# A nanobody against glycine cleavage system H protein

A lysine on an exposed loop, the residue that carries the lipoyl cofactor in this protein family, marks the site on our target, a bacterial glycine cleavage system H protein. Around it lie strands, short loops and helices. The binder is a nanobody of 124 residues.

Target sequence: MPDLSGMRFSQSHEWVKTDGDSATVGITEYAQSQLGDVIYLELPNVGQTLEQGGKLGVIESVKAASDLYSPVAGQVSEVNQELKEHPEYVNQDPYGKGWIIKLAGVKDNSALFDAKAYDAFVQGQSGS

Starting nanobody: QVQLVESGGGLVQAGGSLRLSCAASERNLTGLVMGWFRQAPGKEREFVAAIEWTSGSTDYADSVKGRFTISRDNNKNTISLQMNSLKPEDTAVYYCAAVFGFFARDSEEVYNHWGQGTQVTVSS

Structure prediction before any mutation:
Amino acid sequence: MPDLSGMRFSQSHEWVKTDGDSATVGITEYAQSQLGDVIYLELPNVGQTLEQGGKLGVIESVKAASDLYSPVAGQVSEVNQELKEHPEYVNQDPYGKGWIIKLAGVKDNSALFDAKAYDAFVQGQSGS
Amino acid sequence: QVQLVESGGGLVQAGGSLRLSCAASERNLTGLVMGWFRQAPGKEREFVAAIEWTSGSTDYADSVKGRFTISRDNNKNTISLQMNSLKPEDTAVYYCAAVFGFFARDSEEVYNHWGQGTQVTVSS
């Protein structure tokens, strides 16, 4: 089981892990399981500025398409180019190889879920 | 939890128009998908339209494309369904529904917040 203790989570199911003023962003294990087999991602441009909750891209699966939103504000410093040829990394390793973007200049201006709170949020949303 | 309140249903002649509204209680709507489903007497509930709140991306059932328009009002935390060129076949109880996440928007099983419904009756 991956160690999620240093990560924060949004209600739109993105995770963020910060290191100084840098951050890495992807989608959660829950999100990839609900989305199904990922087939395509629309990635942002390096240099693009994102606001907290701003659209960072689109993810498509065999079942659905969804917008992706940044959990924190910052400037895109990297995109995971591997996902162009290997979108399945998002399913296989959502917290590792399935990372989507990296941001610079990150300031954490609002509360995000920690892992425990995110788990509780997901359990309540499942509704059965 | 998200609470949903529909309004705007009623009786209308065929060819007429109605506008439904649905208010959401949640303050932070990032990632919320909202939609409309309808159920005619004796039939299963069916998808009508959906909108992703942040992006404004929309989906429609084929039977309503060109006649119905779903929209959002960020200031009031509401979505609306403008229904034009109404037919007797559009008669149903219309339900507002919502979910946070990466789900198929036209599948009722993925929505976990539902309103109580509003009746639309289209007379010939």

Every structure and outcome here is a computational prediction, and nothing was measured. Residues are numbered sequentially along each chain, with no antibody numbering scheme. Each variant is made from the running best and compared with it, and mutations are always in the binder.

In the starting model, the binder's CDR1 loop hydrogen-bonds to target Gln11, and CDR2 meets target Asp67 and Tyr69. CDR3 sets three phenylalanines against the target, while its Asn112 reaches the helix bearing target Gln125.

## CDR3 and its neighbours in CDR1

Does G101T reduce how well the binder holds the target?

Result: Yes, the predicted hold is reduced. Gly101 lies between two CDR3 phenylalanines and only grazes target His13 and Ser66. With threonine there, the binder cannot be placed reliably. The loop may need glycine's small size or its backbone freedom. The mutation is dropped.

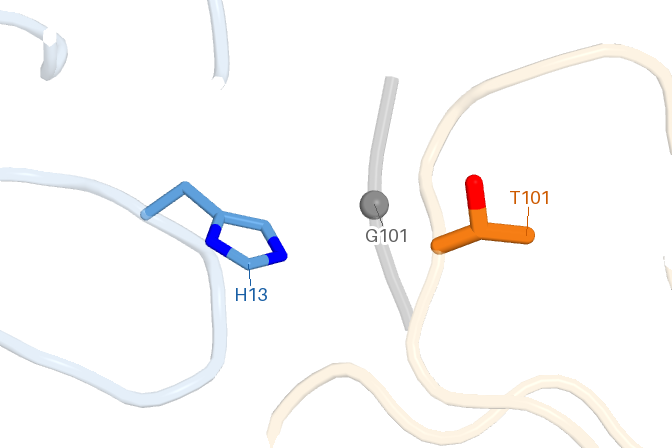
G101T beside target His13, with the old side chain in gray, the new one in orange and target residues in blue. Here and below, any dashes link polar atoms that lie close in one sampled model; a bond that most other predictions lack is treated as absent in the text.

What consequence does N112H have for binding?

Result: Essentially none is predicted. Asn112, late in CDR3, rests on target Gln125 and hydrogen-bonds to its backbone. Histidine gives up both contacts and just brushes target Tyr30. Since the loss costs so little, this is probably a peripheral position. Asparagine stays.

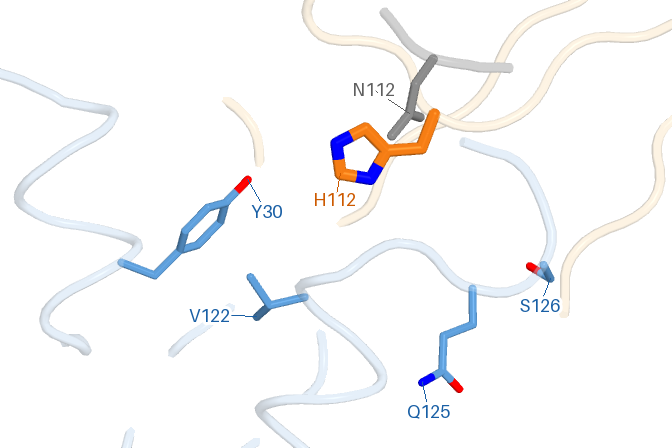
N112H with target Tyr30, Val122, Gln125 and Ser126.

Could G31R+F102L weaken the interaction?

Result: Yes, it likely does. The binder's Gly31, in CDR1, sits just within reach of target Ser12 and Tyr69. Its Phe102 fills a largely hydrophobic pocket lined by target residues including Ile27, Ala31, Leu35 and Leu68. The variant has no trustworthy bound model. Arginine could crowd the interface, or leucine could fit the pocket poorly, and the pair cannot tell us which. Neither is kept.

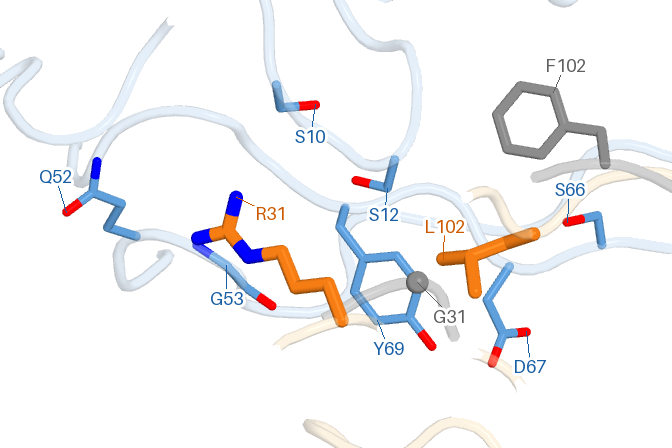
G31R+F102L with target residues including Ser12, Ser66, Asp67 and Tyr69.

Does T30L improve recognition of the target?

Result: Yes, predicted recognition improves. The binder's Thr30, in CDR1, offers only a backbone hydrogen bond to target Gln11. Leucine keeps that bond and also lies against target Ser12, Gly53 and Tyr69. A longer nonpolar side chain seems to cover surface that threonine leaves unused. This becomes the running best.

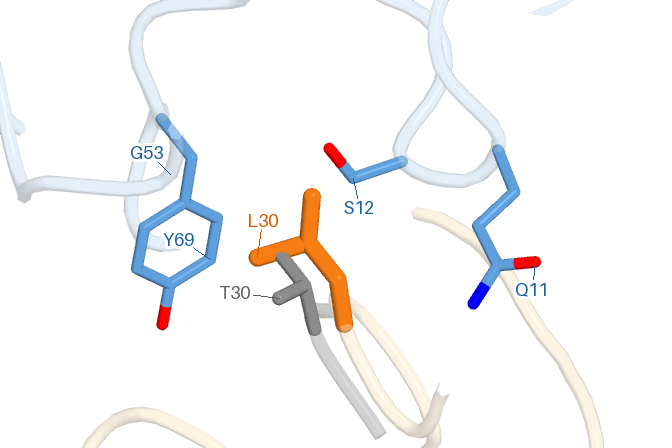
T30L among target Gln11, Ser12, Gly53 and Tyr69.

How does F100H+F102W fare against the running best?

Result: It fares far worse in the prediction. The binder's Phe100 nestles against target Gln11, Phe121 and Gln125, and its backbone hydrogen-bonds to target His13 and Gln125. Phe102 occupies the pocket. With both replaced, no convincing complex emerges. Histidine may be too polar for the first site and tryptophan too bulky for the second, but their effects are not separated. Both are discarded.

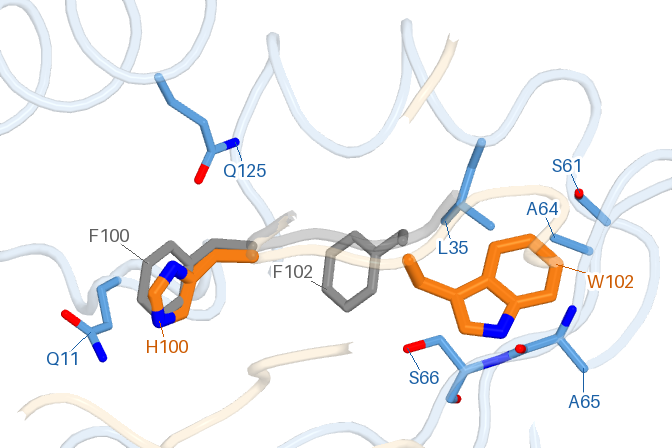
F100H+F102W laid onto the earlier design's pose, with target residues including Gln11, Leu35, Ser66 and Gln125.

Does N28T+V99S loosen the binder's hold?

Result: Yes, the modelled hold is much weaker. In the running best, Asn28 of CDR1 leans on target Gln11 and hydrogen-bonds to it through both backbone and side chain. Val99 of CDR3 hardly reaches target Gln125. The variant's position on the target is uncertain. Threonine may fail to reproduce the amide's hydrogen bonding, or valine may be needed to support the loop. Both original residues stay.

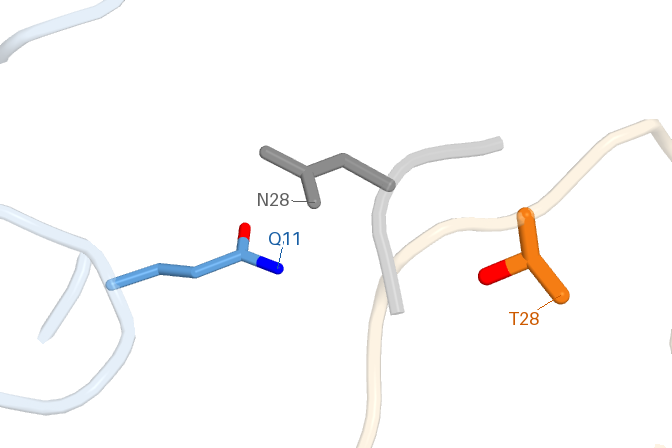
N28T laid onto the earlier design's pose, beside target Gln11.

What does F102M do to binding?

Result: Predicted binding becomes stronger. Like the phenylalanine, methionine contacts target His13, Ile27, Ala31, Leu35, Ser66 and Leu68, although both it and the binder's Leu30 lose touch with target Ser12. The contacts alone do not explain the gain. A flexible, unbranched hydrophobic chain may follow the pocket's shape better than a rigid ring. Met102 is carried forward.

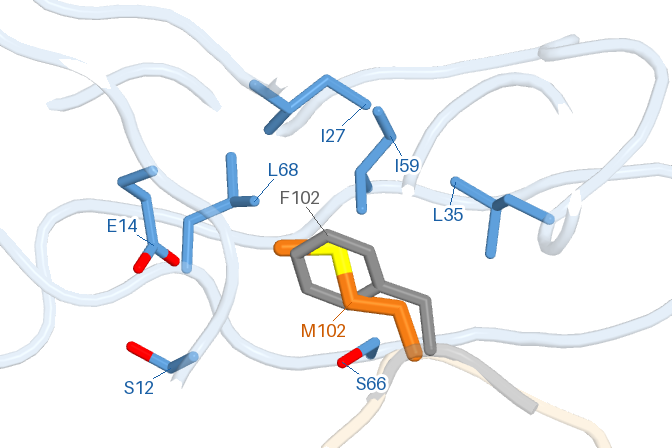
F102M with target residues including Ile27, Leu35, Ile59, Ser66 and Leu68.

Could N112H weaken the interaction now that Met102 is present?

Result: That is unlikely; it should stay similar. This time histidine preserves the hydrogen bond to the backbone of target Gln125 and rests on both Gln125 and Ser126. In CDR2, the binder's Ser55 picks up a hydrogen bond to target Asp67. These additions bring no clear benefit, so asparagine remains.

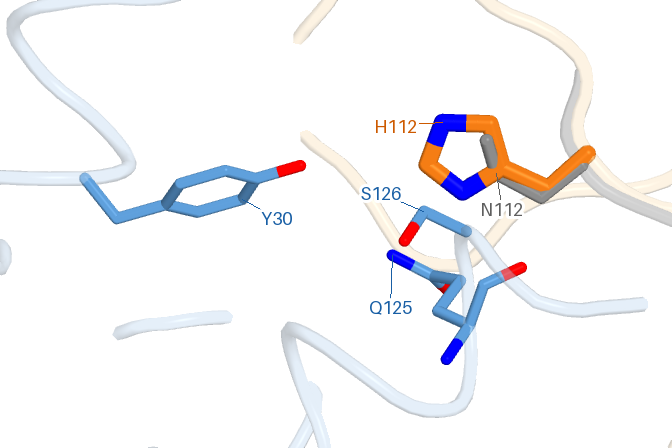
N112H near target Tyr30, Gln125 and Ser126.

Does F100P give better recognition of the target?

Result: No, computed recognition worsens greatly. The binder's Phe100 has its ring against target Gln11 and Phe121 and its backbone bonded to target His13 and Gln125. The proline variant finds no dependable placement. Proline removes the aromatic ring, lacks a backbone NH and constrains the loop, and any of these could matter. Phe100 stays.

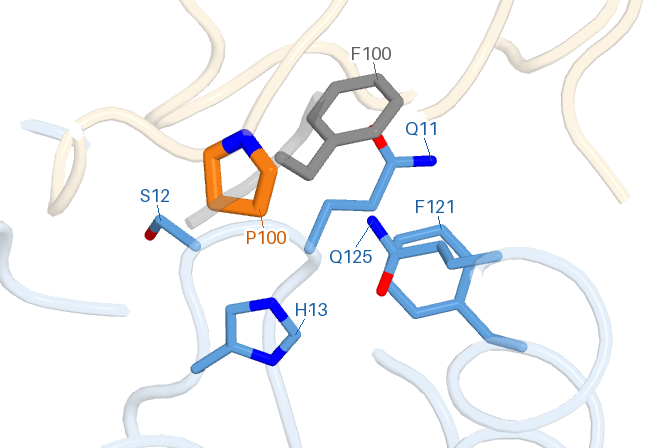
F100P with target Gln11, Ser12, His13, Phe121 and Gln125.

How does L29V compare with the running best?

Result: It is predicted to fare about equally. Leucine and valine at this CDR1 position both make only glancing contact with target Gln11, so shortening the side chain probably takes little from the interface. Leu29 is retained.

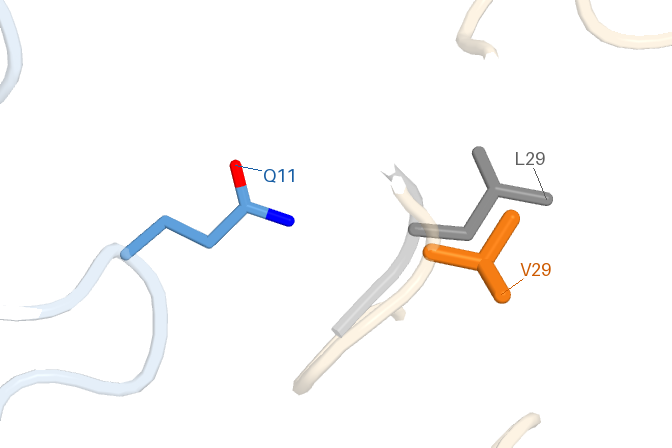
L29V next to target Gln11.

## CDR2 and the edges of the interface

Does E52I+N112S reduce the binder's hold on the target?

Result: Yes, the expected hold is reduced. Glu52 in CDR2 lies against target Tyr69 and hydrogen-bonds to it, while sitting near the like charge of target Asp67. Isoleucine removes that repulsion, but loses the bond and scarcely meets the tyrosine. Ser112 still contacts target Gln125, without asparagine's hydrogen bond. Either loss could contribute, and neither mutation is kept.

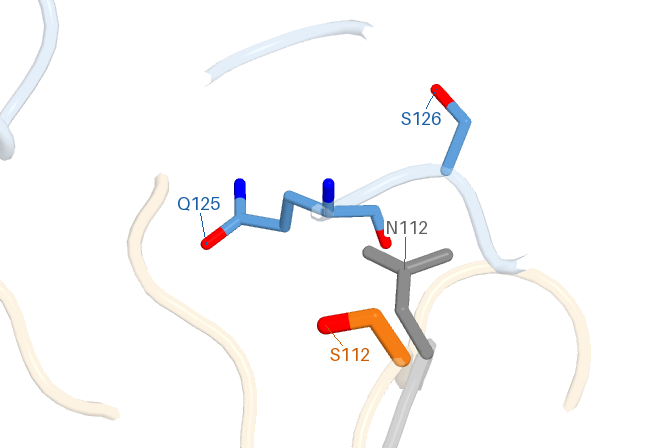
N112S beside target Gln125 and Ser126.

What consequence does E52D+F103G have for binding?

Result: Binding is predicted to strengthen. The shorter Asp52 no longer lies against target Tyr69, but keeps the hydrogen bond and stays near target Asp67. In CDR3, Phe103 rests on target Tyr30 and Gln34, whereas glycine only skims Gln34 and Ala64. Meanwhile the binder's Ser55 settles against target Asp67, hydrogen-bonds to it and adds a backbone bond to target Tyr69.

Aspartate may let CDR2 sit closer, or glycine may relax CDR3 beside the pocket. Neither can be credited alone, and both enter the running best.

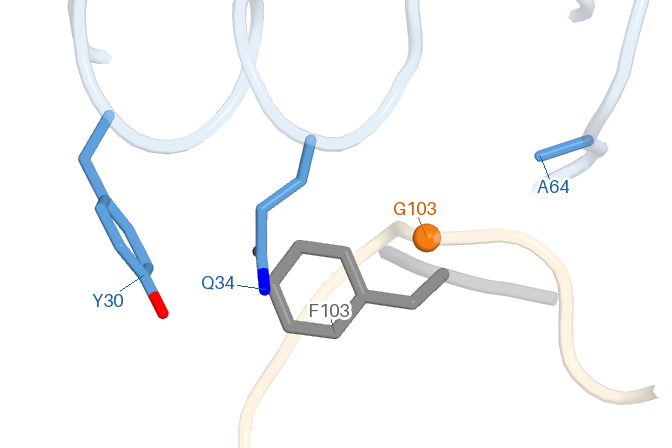
F103G with target Tyr30, Gln34 and Ala64.

Could N112H weaken the interaction in this new setting?

Result: Probably not; the prediction stays about level. Histidine again keeps asparagine's hydrogen bond to the backbone of target Gln125 and extends its contact to Ser126. The position appears to accept either polar side chain, and the running best is unchanged.

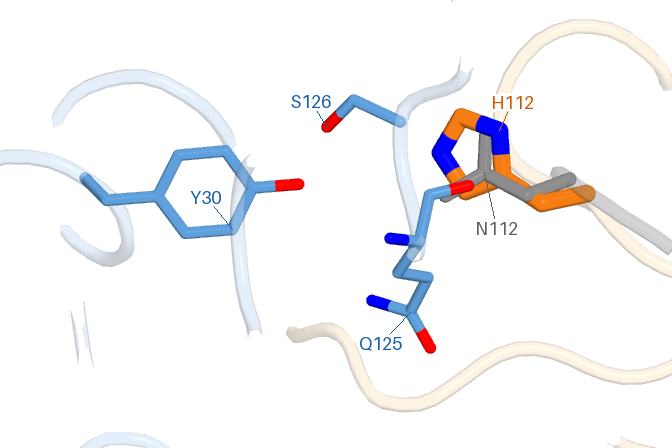
N112H alongside target Tyr30, Gln125 and Ser126.

Does D52V improve recognition?

Result: No, modelled recognition worsens. Valine removes the charge near target Asp67, but cannot hydrogen-bond to target Tyr69. The binder's Ser55 loses its packing against Asp67 and its backbone bond to Tyr69, and its Met102 slips off target Leu68. New contacts, from binder Leu30 to target Ser12 and from binder Arg105 to the backbone of target Ala65, do not compensate.

Together with the isoleucine variant, this suggests that the hydrogen bond at position 52 is worth more than relief from charge repulsion. Asp52 stays.

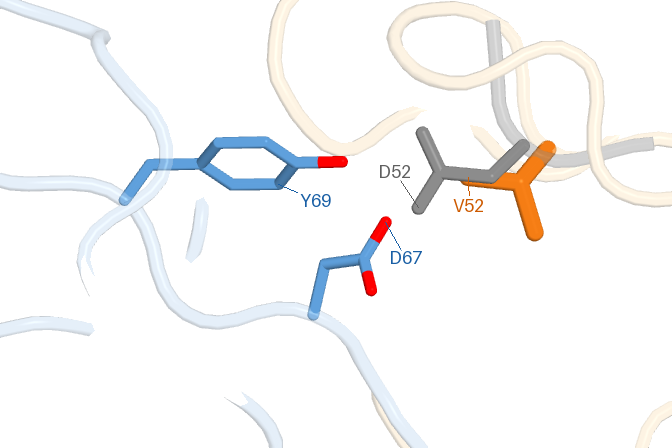
D52V near target Asp67 and Tyr69.

How does L30F+N112H fare against the running best?

Result: It is predicted to fare better. The binder's Phe30 keeps leucine's backbone bond to target Gln11 and its contacts with Gly53 and Tyr69, and also reaches Ser12. His112 rests on target Gln125 and Ser126 without asparagine's hydrogen bond. Elsewhere, binder Ser55 gains a hydrogen bond to target Tyr69, while binder Asn28 keeps only its backbone bond to target Gln11.

N112H alone makes little difference on this same background, so the gain probably comes from the broad ring of Phe30 covering more surface. Both mutations are kept.

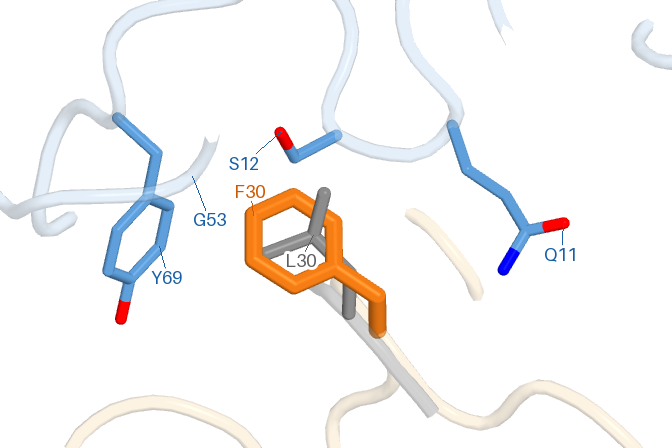
L30F among target Gln11, Ser12, Gly53 and Tyr69.

## The whole interface

The overall best design carries T30F+E52D+F102M+F103G+N112H relative to the start. It is predicted to bind far better than the starting nanobody, although confidence in the modelled interface is only moderate.

Final nanobody: QVQLVESGGGLVQAGGSLRLSCAASERNLFGLVMGWFRQAPGKEREFVAAIDWTSGSTDYADSVKGRFTISRDNNKNTISLQMNSLKPEDTAVYYCAAVFGMGARDSEEVYHHWGQGTQVTVSS

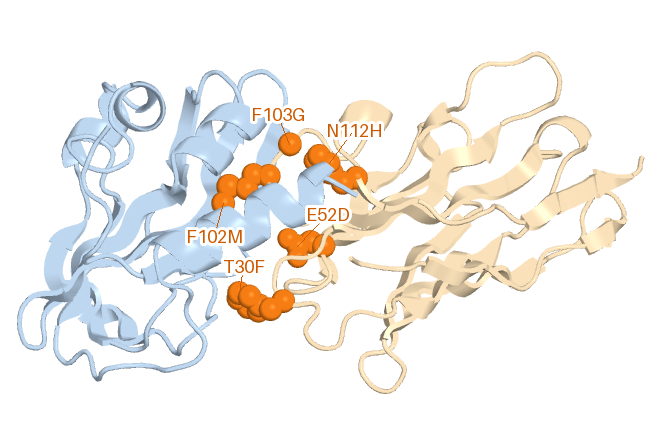
The final complex, with the target in pale blue, the binder in pale orange and the side chains that differ from the start as orange spheres.

What does this target want from a binder? The predictions favor hydrophobic side chains at three binder positions. Phe100 lies against target Gln11, Phe121 and Gln125, with its backbone free to form hydrogen bonds. Position 102 fills the pocket of target Ile27, Ala31, Leu35 and Leu68, where methionine is preferred to phenylalanine. Position 30 covers target Ser12, Gly53 and Tyr69, where leucine improves on threonine and phenylalanine probably does better still.

Around target Asp67 and Tyr69, the predictions favor hydrogen bonding from an acidic residue at binder position 52 and from Ser55. Binder position 112 accepts asparagine or histidine, position 29 accepts leucine or valine, and the ring at 103 can go, at least alongside Asp52.

The models argue against proline at 100, threonine in place of Gly101 and a branched hydrophobic residue at 52. G31R+F102L, F100H+F102W and N28T+V99S are also disfavored, but only as pairs, so the effect of each mutation within them remains open.